Interviewer: The target is an acyl carrier protein from Streptomyces: MDNTYERLVDILTDKFEIPAAHIDPQATLGELELDSLSAVELFVTLQDHYDVELDDSYASPDTSLETLASLVGTQLAAVRADRQ

The starting antibody Fv, with heavy (HC) and light (LC) chains each numbered sequentially, is: VH: QVQLTESGPGLVAPSQSLSITCTVSGFSLTVNEIHWVRQPPGKGLEWLVVIKVNNVKDYNSALKSRLSISKDNSKSQVFLKMNSLQTDDTAMYYCARSVSMAYWGQGTTLTVSS VL: DIELTQSPATLSVTPGDSVSLSCRASQSVLLKLHWYQQKSHESPRLLIKYASRLVSGIPSRFSGSGSGTDFTLSINSVETEDFGMYFCQQQRKYPYTFGGGTKLEIK

Here is the predicted structure of the unmutated complex.
Amino acid sequence: MDNTYERLVDILTDKFEIPAAHIDPQATLGELELDSLSAVELFVTLQDHYDVELDDSYASPDTSLETLASLVGTQLAAVRADRQ
Amino acid sequence: QVQLTESGPGLVAPSQSLSITCTVSGFSLTVNEIHWVRQPPGKGLEWLVVIKVNNVKDYNSALKSRLSISKDNSKSQVFLKMNSLQTDDTAMYYCARSVSMAYWGQGTTLTVSS
Amino acid sequence: DIELTQSPATLSVTPGDSVSLSCRASQSVLLKLHWYQQKSHESPRLLIKYASRLVSGIPSRFSGSGSGTDFTLSINSVETEDFGMYFCQQQRKYPYTFGGGTKLEIK
Repeated sequence: MDNTYERLVDILTDKFEIPAAHIDPQATLGELELDSLSAVELFVTLQDHYDVELDDSYASPDTSLETLASLVGTQLAAVRADRQ
Repeated sequence: QVQLTESGPGLVAPSQSLSITCTVSGFSLTVNEIHWVRQPPGKGLEWLVVIKVNNVKDYNSALKSRLSISKDNSKSQVFLKMNSLQTDDTAMYYCARSVSMAYWGQGTTLTVSS
Repeated sequence: DIELTQSPATLSVTPGDSVSLSCRASQSVLLKLHWYQQKSHESPRLLIKYASRLVSGIPSRFSGSGSGTDFTLSINSVETEDFGMYFCQQQRKYPYTFGGGTKLEIK
């Protein structure tokens, strides 16, 4: 299983051009100044990367990156088990 | 291959209840949500309800008092019930899989007529 | 409820023409806007998800653009199999809602 947190960091630094110095596991989407539209773009990017549909209803400005990675990772594990 | 199939009564009298079943194959209800959508003849689409993987349900508020939804994951079935039918509930009823509703059943026709 | 207004209601074209269909939302739906095709006596078929993302298996002559409240579905060089109804749908807020549709018909 890929490290979902590392994938999030790659997307945030590459696609959203967020400085790596601002990124740590406890940083929230709001603290990184990701608005609602950017948050949807983040989820769509993750969906393309993993070739799955993800439920983004859990995401809010208060969601930390480590919480987001955990929620995404749980969904990925469930989808992969179902595909087996 | 992914497949959804609706089954229902076809013809129902006014004031009675609708019960329709969505039977799915090629995927599990433990990781996929199911939506119900209806389409009156010659008209547009109306979203009715979703049942999510964790059994959370969200209803179209205009119809919430008349709708109920449940599922049986082991039987791969989702059940929709609608009470107090009126003639304007006549429509094709579809079930659809996933958040973006990429997979749809063929639909089942409900006619509400005396 | 988020209202989606599609225009025009009917679009009459000759095969080979290029067309654009409009969908406007009464409030922002971000990118959570999807486009469906529905031919007579068939279930809706997803064409475009999240405003601009082409679904696997859909011809590349279909494309989508927009965000927020103003969205466009474009068909470059319409083919005879493209005639039918086109609906937009938002999935930002419950109840999920559909537009009234645009009928694409042969001139």

Where does it sit?

Designer: LC loops cover the target's helical stretch from S36 to D48. HC loops meet the target loop around E53 and the helix bearing A78 and D82. Structures and outcomes are all computed, with each effect judged from a predicted interface and nothing measured in a lab.

Interviewer: Round one is HC S28L + LC L30F + LC L31R. What do the original residues touch?

Designer: HC S28 grazes target D82, while the CDR-L1 leucines share target L37 and V40, with L30 also reaching S36 and L31 reaching E41. Computed binding goes down sharply, and no reliable pose emerges. Bulk and charge may suit that hydrophobic patch poorly.

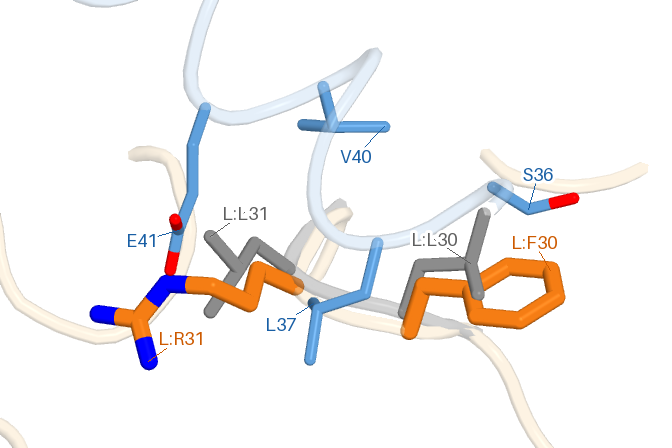
LC L30F + L31R overlaid on the earlier pose by target S36, L37, V40 and E41, with old side chains gray, new ones orange and the target blue. Throughout, dashed lines are the polar contacts of just the one model drawn; the text goes by what most predictions agree on, which may be fewer bonds.

Interviewer: What about HC S98Y + LC L30R?

Designer: HC S98, in CDR-H3, hydrogen-bonds to target E53, and LC L30 lies on the hydrophobic patch. The modelled interface deteriorates badly, leaving the placement uncertain. Tyrosine may crowd E53, and arginine is an awkward partner for L37 and V40.

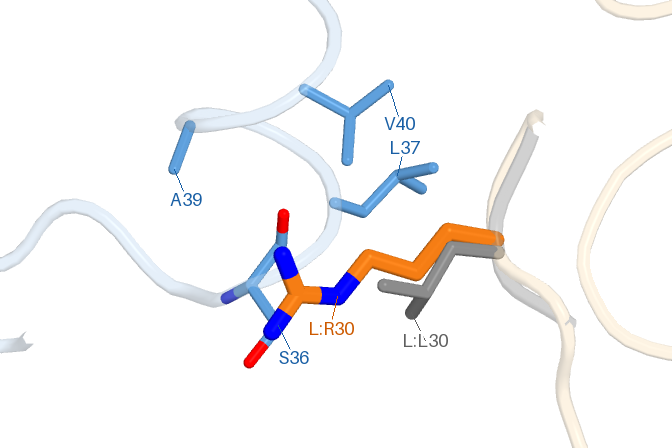
LC L30R overlaid on the earlier pose near target S36, L37 and V40.

Interviewer: And HC V99N + LC L31F?

Designer: HC V99 hydrogen-bonds to target E53 through its backbone, and LC L31 rests on L37, V40 and E41. The pair is predicted to weaken binding greatly. There is no dependable pose, but asparagine keeps the backbone, so side-chain fit is the likelier problem.

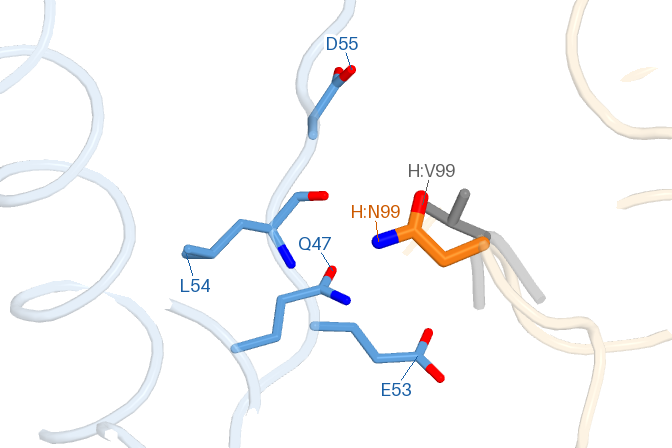
HC V99N overlaid on the earlier pose near target E53, L54 and D55.

Interviewer: Next is HC F27Y + HC S28Y + LC Y50V.

Designer: Both HC residues brush target D82, and LC Y50, in CDR-L2, lies against V44. This is computed to be very unfavorable, with no settled pose. Valine may be too short to replace the ring.

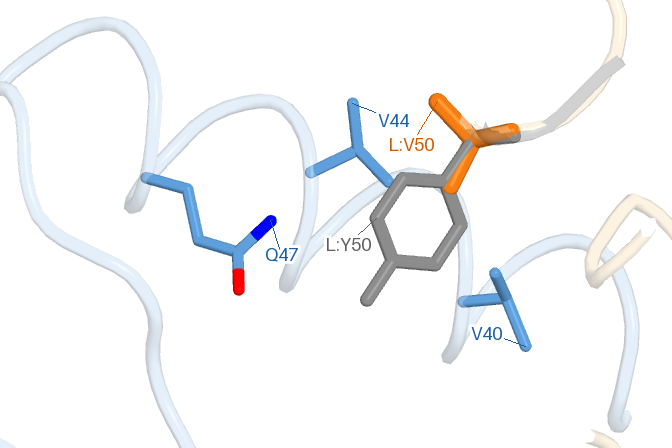
LC Y50V overlaid on the earlier pose near target V40, V44 and Q47.

Interviewer: How does HC N32Y + HC S98N fare?

Designer: HC N32, in CDR-H1, skims target D82, and S98 bonds to E53. The modelled interface improves, making this the incumbent. HC N98 keeps the hydrogen bond, Y32 lightly touches target V79, D82 and R83, and HC V31 gains packing on V79. Broader coverage of that helix may help, though neither mutation is isolated.

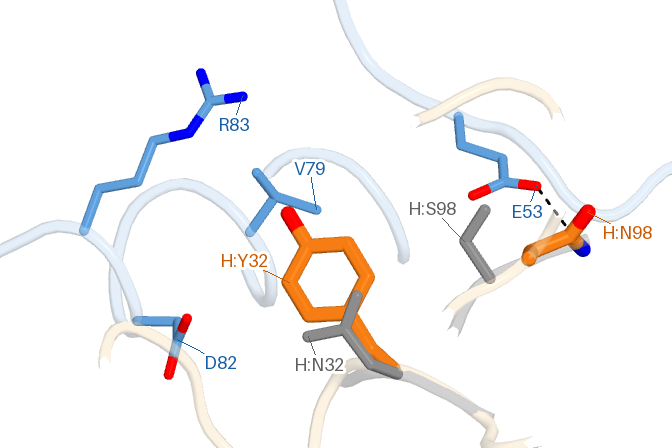
HC N32Y + S98N with target E53, V79, D82 and R83.

Interviewer: Then HC V31Y + HC K52Y + LC R53H?

Designer: HC V31 sits on target A78, V79 and D82. HC K52 forms a salt bridge with D55, and LC R53 forms one with D48 while lying on V44, near the like-charged K15. Computed binding goes down steeply, and the pose is unresolved. Removing positive charges facing an acidic surface probably costs the salt bridges.

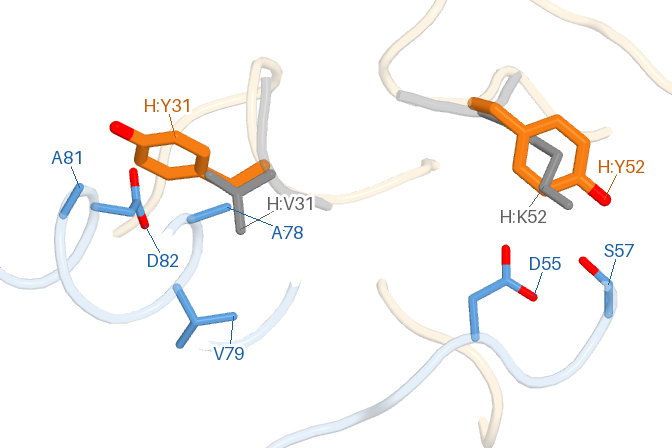
HC V31Y + K52Y overlaid on the earlier pose near target D55, A78, V79 and D82.

Interviewer: What of HC M101K + LC Y50M?

Designer: HC M101 has no stable target contact, and LC Y50 covers V44. The combination is predicted to impair binding severely, and yields no trustworthy pose. Lysine might disturb the base of CDR-H3, or methionine might poorly replace a flat ring.

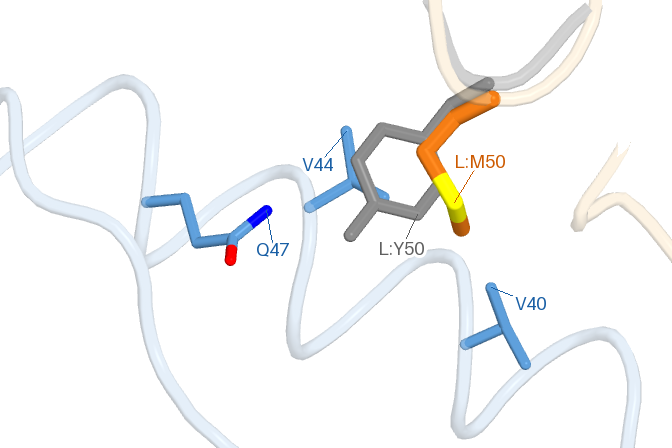
LC Y50M overlaid on the earlier pose near target V40, V44 and Q47.

Interviewer: LC L31V + LC K32D?

Designer: LC L31 occupies the hydrophobic patch, and K32 leans on target V40 while pairing with D56. The result is computed to be highly unfavorable. The placement is unclear, but aspartate would turn attraction to D56 into repulsion.

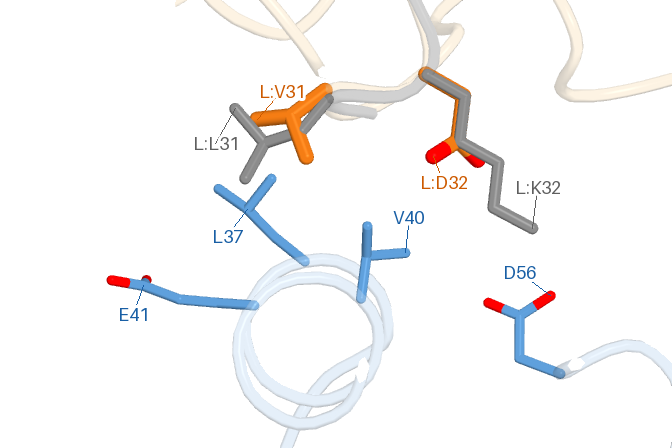
LC L31V + K32D overlaid on the earlier pose near target L37, V40, E41 and D56.

Interviewer: How about HC S28Y + LC L31F?

Designer: In the incumbent, HC S28 makes a backbone hydrogen bond to target D82, and LC L31 meets L37, V40 and E41. Computed binding goes far down, without a convincing pose. Either ring could be too bulky.

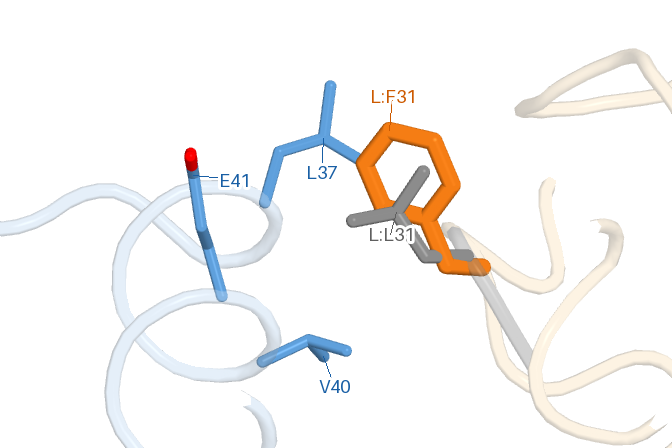
LC L31F with target L37, V40 and E41.

Interviewer: And HC V31E + HC N98S?

Designer: HC V31 lies on target A78, V79 and D82, and N98 bonds to E53. The modelled interface deteriorates greatly, and the docking is uncertain. Serine made that bond before, so I suspect glutamate, which would bring a negative charge beside D82.

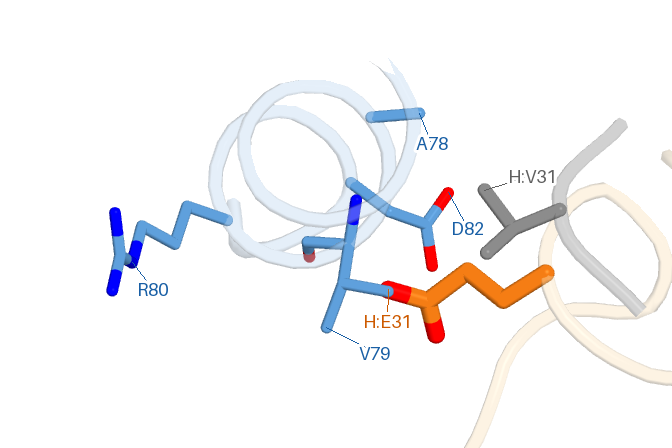
HC V31E with target A78, V79 and D82.

Interviewer: What happens with HC S100N + LC R53L?

Designer: HC S100 hydrogen-bonds to target E53, and LC R53 bridges to D48 across V44. This is predicted to weaken binding considerably. HC N100 merely rests against E53, and LC L53 keeps V44 but loses the salt bridge. LC Y50 gains packing and a hydrogen bond with target Q47, apparently too little to compensate.

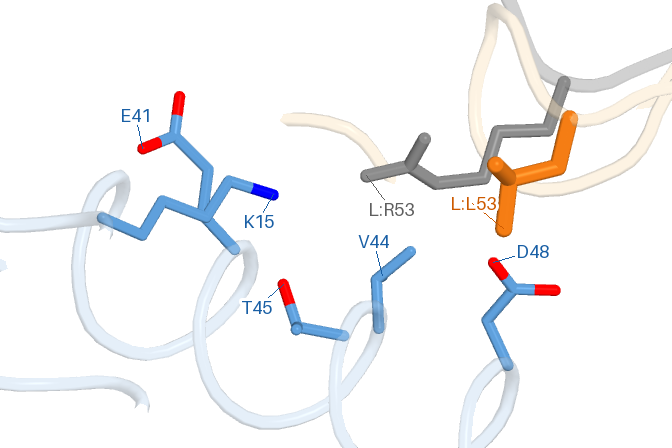
LC R53L with target K15, V44 and D48.

Interviewer: Take LC L30I + LC L31I + LC Y50L.

Designer: The originals line the target helix from S36 to V44. Together the mutations are computed to be strongly unfavorable, with no credible pose. All stay hydrophobic, so shape probably matters, perhaps the ring at LC 50.

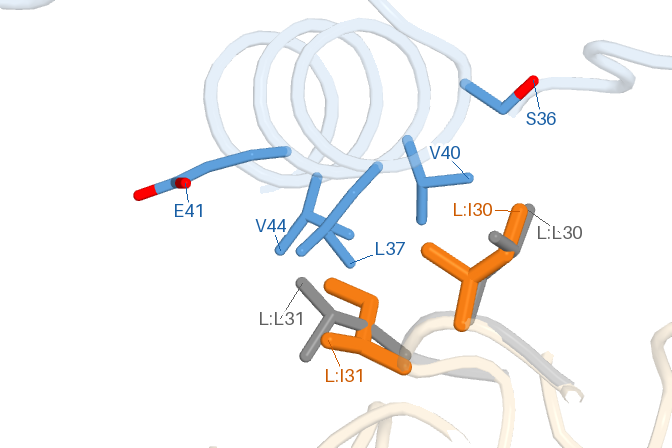
LC L30I + L31I overlaid on the earlier pose near target S36, L37, V40 and E41.

Interviewer: HC V99P + LC L30R?

Designer: HC V99 only grazes target E53 in the incumbent, while LC L30 contacts S36, L37 and V40. The modelled interface deteriorates drastically and has no firm pose. Proline could distort CDR-H3, and arginine again puts charge on a greasy surface.

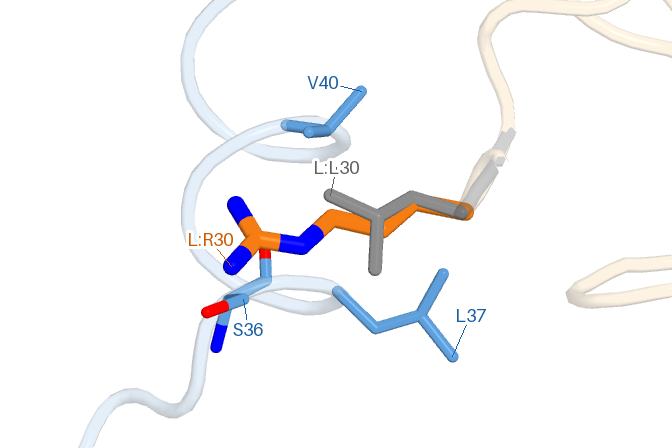
LC L30R overlaid on the earlier pose near target S36, L37 and V40.

Interviewer: What about LC L31F + LC R53P?

Designer: LC L31 touches target L37, V40 and E41, and R53 pairs with D48. Computed binding goes down heavily, with the pose undetermined. Proline cannot make that salt bridge and may bend CDR-L2.

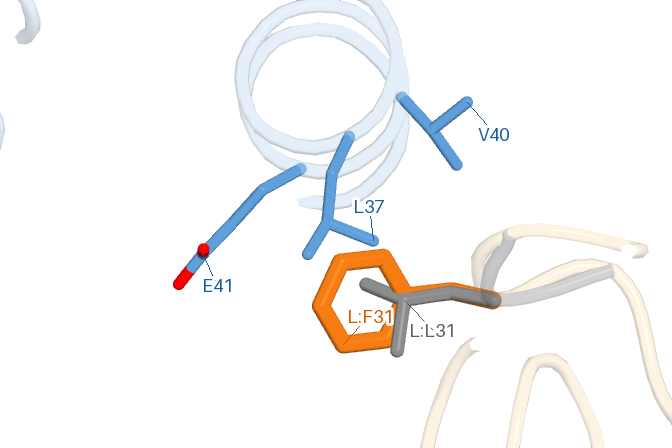
LC L31F overlaid on the earlier pose near target L37, V40 and E41.

Interviewer: And HC N98G + LC L31F?

Designer: HC N98 bonds to target E53, and LC L31 fills the same patch. This is predicted to impair binding greatly, again without a reliable pose. Glycine removes a polar side chain, and phenylalanine at LC 31 has accompanied a large drop every time, though never alone.

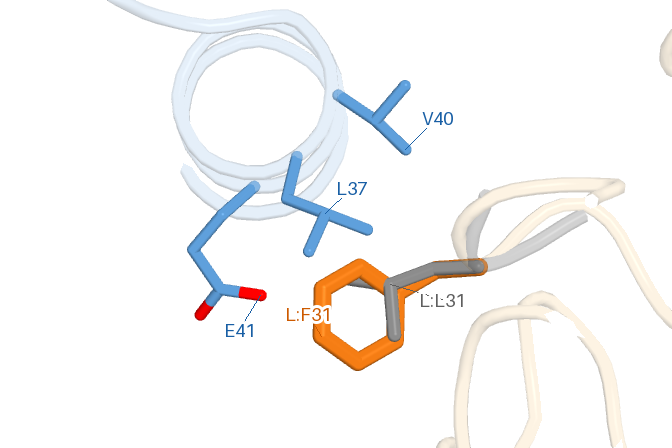
LC L31F beside target L37, V40 and E41.

Interviewer: How does LC L31I + LC Y50F do?

Designer: LC L31 rests on target L37, V40 and E41, and Y50 on V44. Computed binding goes down. The replacements keep those contacts and HC V99 gains packing on E53, but HC N98 loses its hydrogen bond and LC L30 loses V40. The missing hydroxyl may subtly shift the fit.

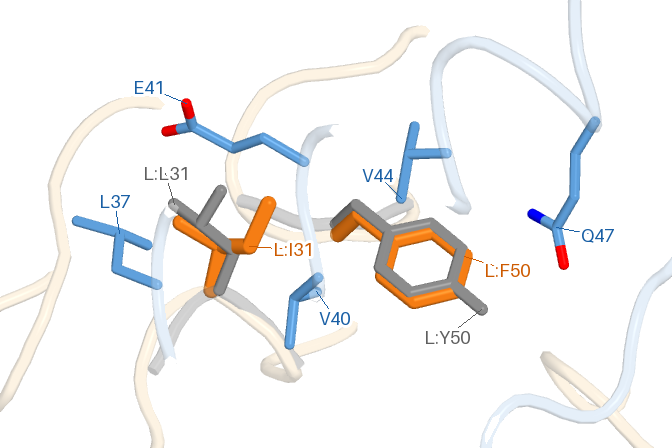
LC L31I + Y50F with target L37, V40, E41 and V44.

Interviewer: Now HC D58G + LC L31I.

Designer: HC D58, in CDR-H2, makes no lasting target contact, and LC L31 is on the hydrophobic patch. The pair is predicted to strengthen binding and becomes the incumbent. LC I31 holds L37 and V40 but not E41, LC L30 leaves V40, and HC V99 gains packing on D55. HC G58 still has no steady contact. Shedding negative charge may suit this acidic target, but the contacts don't explain the gain.

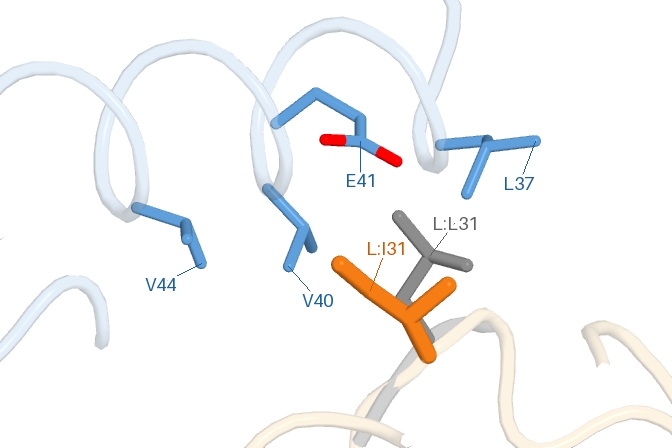
LC L31I with target L37, V40 and E41.

Interviewer: What about HC V99I + LC V55A + LC Q91N?

Designer: HC V99 has a backbone hydrogen bond to target E53 and leans on D55, while neither LC residue steadily touches the target. The modelled interface improves, so all three are kept. HC I99 retains those contacts and adds packing on E53, plausibly through its extra carbon. The LC replacements remain out of contact, though they could act indirectly.

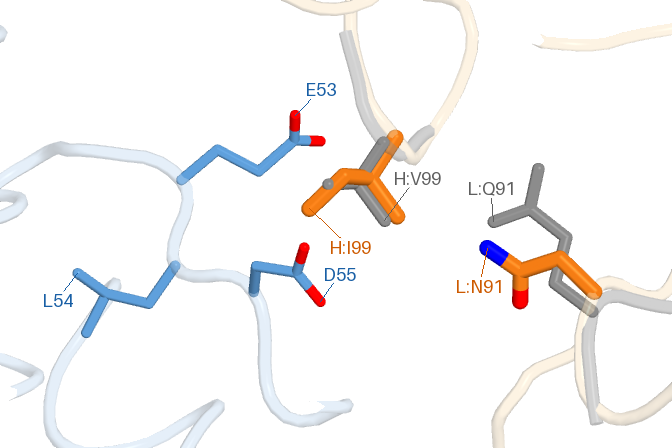
HC V99I + LC Q91N with target E53, L54 and D55.

Interviewer: Which design comes out best?

Designer: That one, with a confidently predicted interface and computed binding far above the start. It carries HC N32Y + D58G + S98N + V99I and LC L31I + V55A + Q91N: VH: QVQLTESGPGLVAPSQSLSITCTVSGFSLTVYEIHWVRQPPGKGLEWLVVIKVNNVKGYNSALKSRLSISKDNSKSQVFLKMNSLQTDDTAMYYCARNISMAYWGQGTTLTVSS VL: DIELTQSPATLSVTPGDSVSLSCRASQSVLIKLHWYQQKSHESPRLLIKYASRLASGIPSRFSGSGSGTDFTLSINSVETEDFGMYFCQQNRKYPYTFGGGTKLEIK

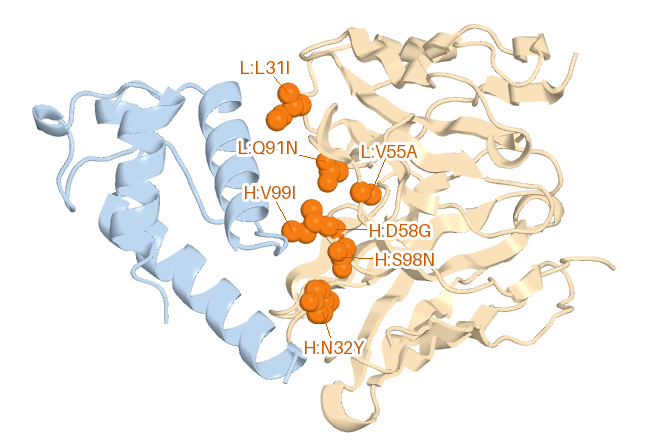
The final complex, with the target pale blue, the binder pale orange and side chains that differ from the start as orange spheres.

Interviewer: What does this target want from a binder?

Designer: The predictions favor aliphatic side chains on its hydrophobic patches: leucine at LC 30 and leucine or isoleucine at LC 31 over L37 and V40, and valine at HC 31 against A78 and V79. Tyrosine at LC 50 covers V44.

They also favor positive partners for its acids: HC K52 for D55, LC K32 for D56 and LC R53 for D48. Around target E53, they prefer small polar residues, asparagine at HC 98 and serine at HC 100, flanking isoleucine at HC 99.

They disfavor aromatic rings or arginine at LC 30 and 31, new acids facing the target's acids, prolines in the contact loops and lost salt bridges. Since every round combines mutations, each single-position preference remains an inference.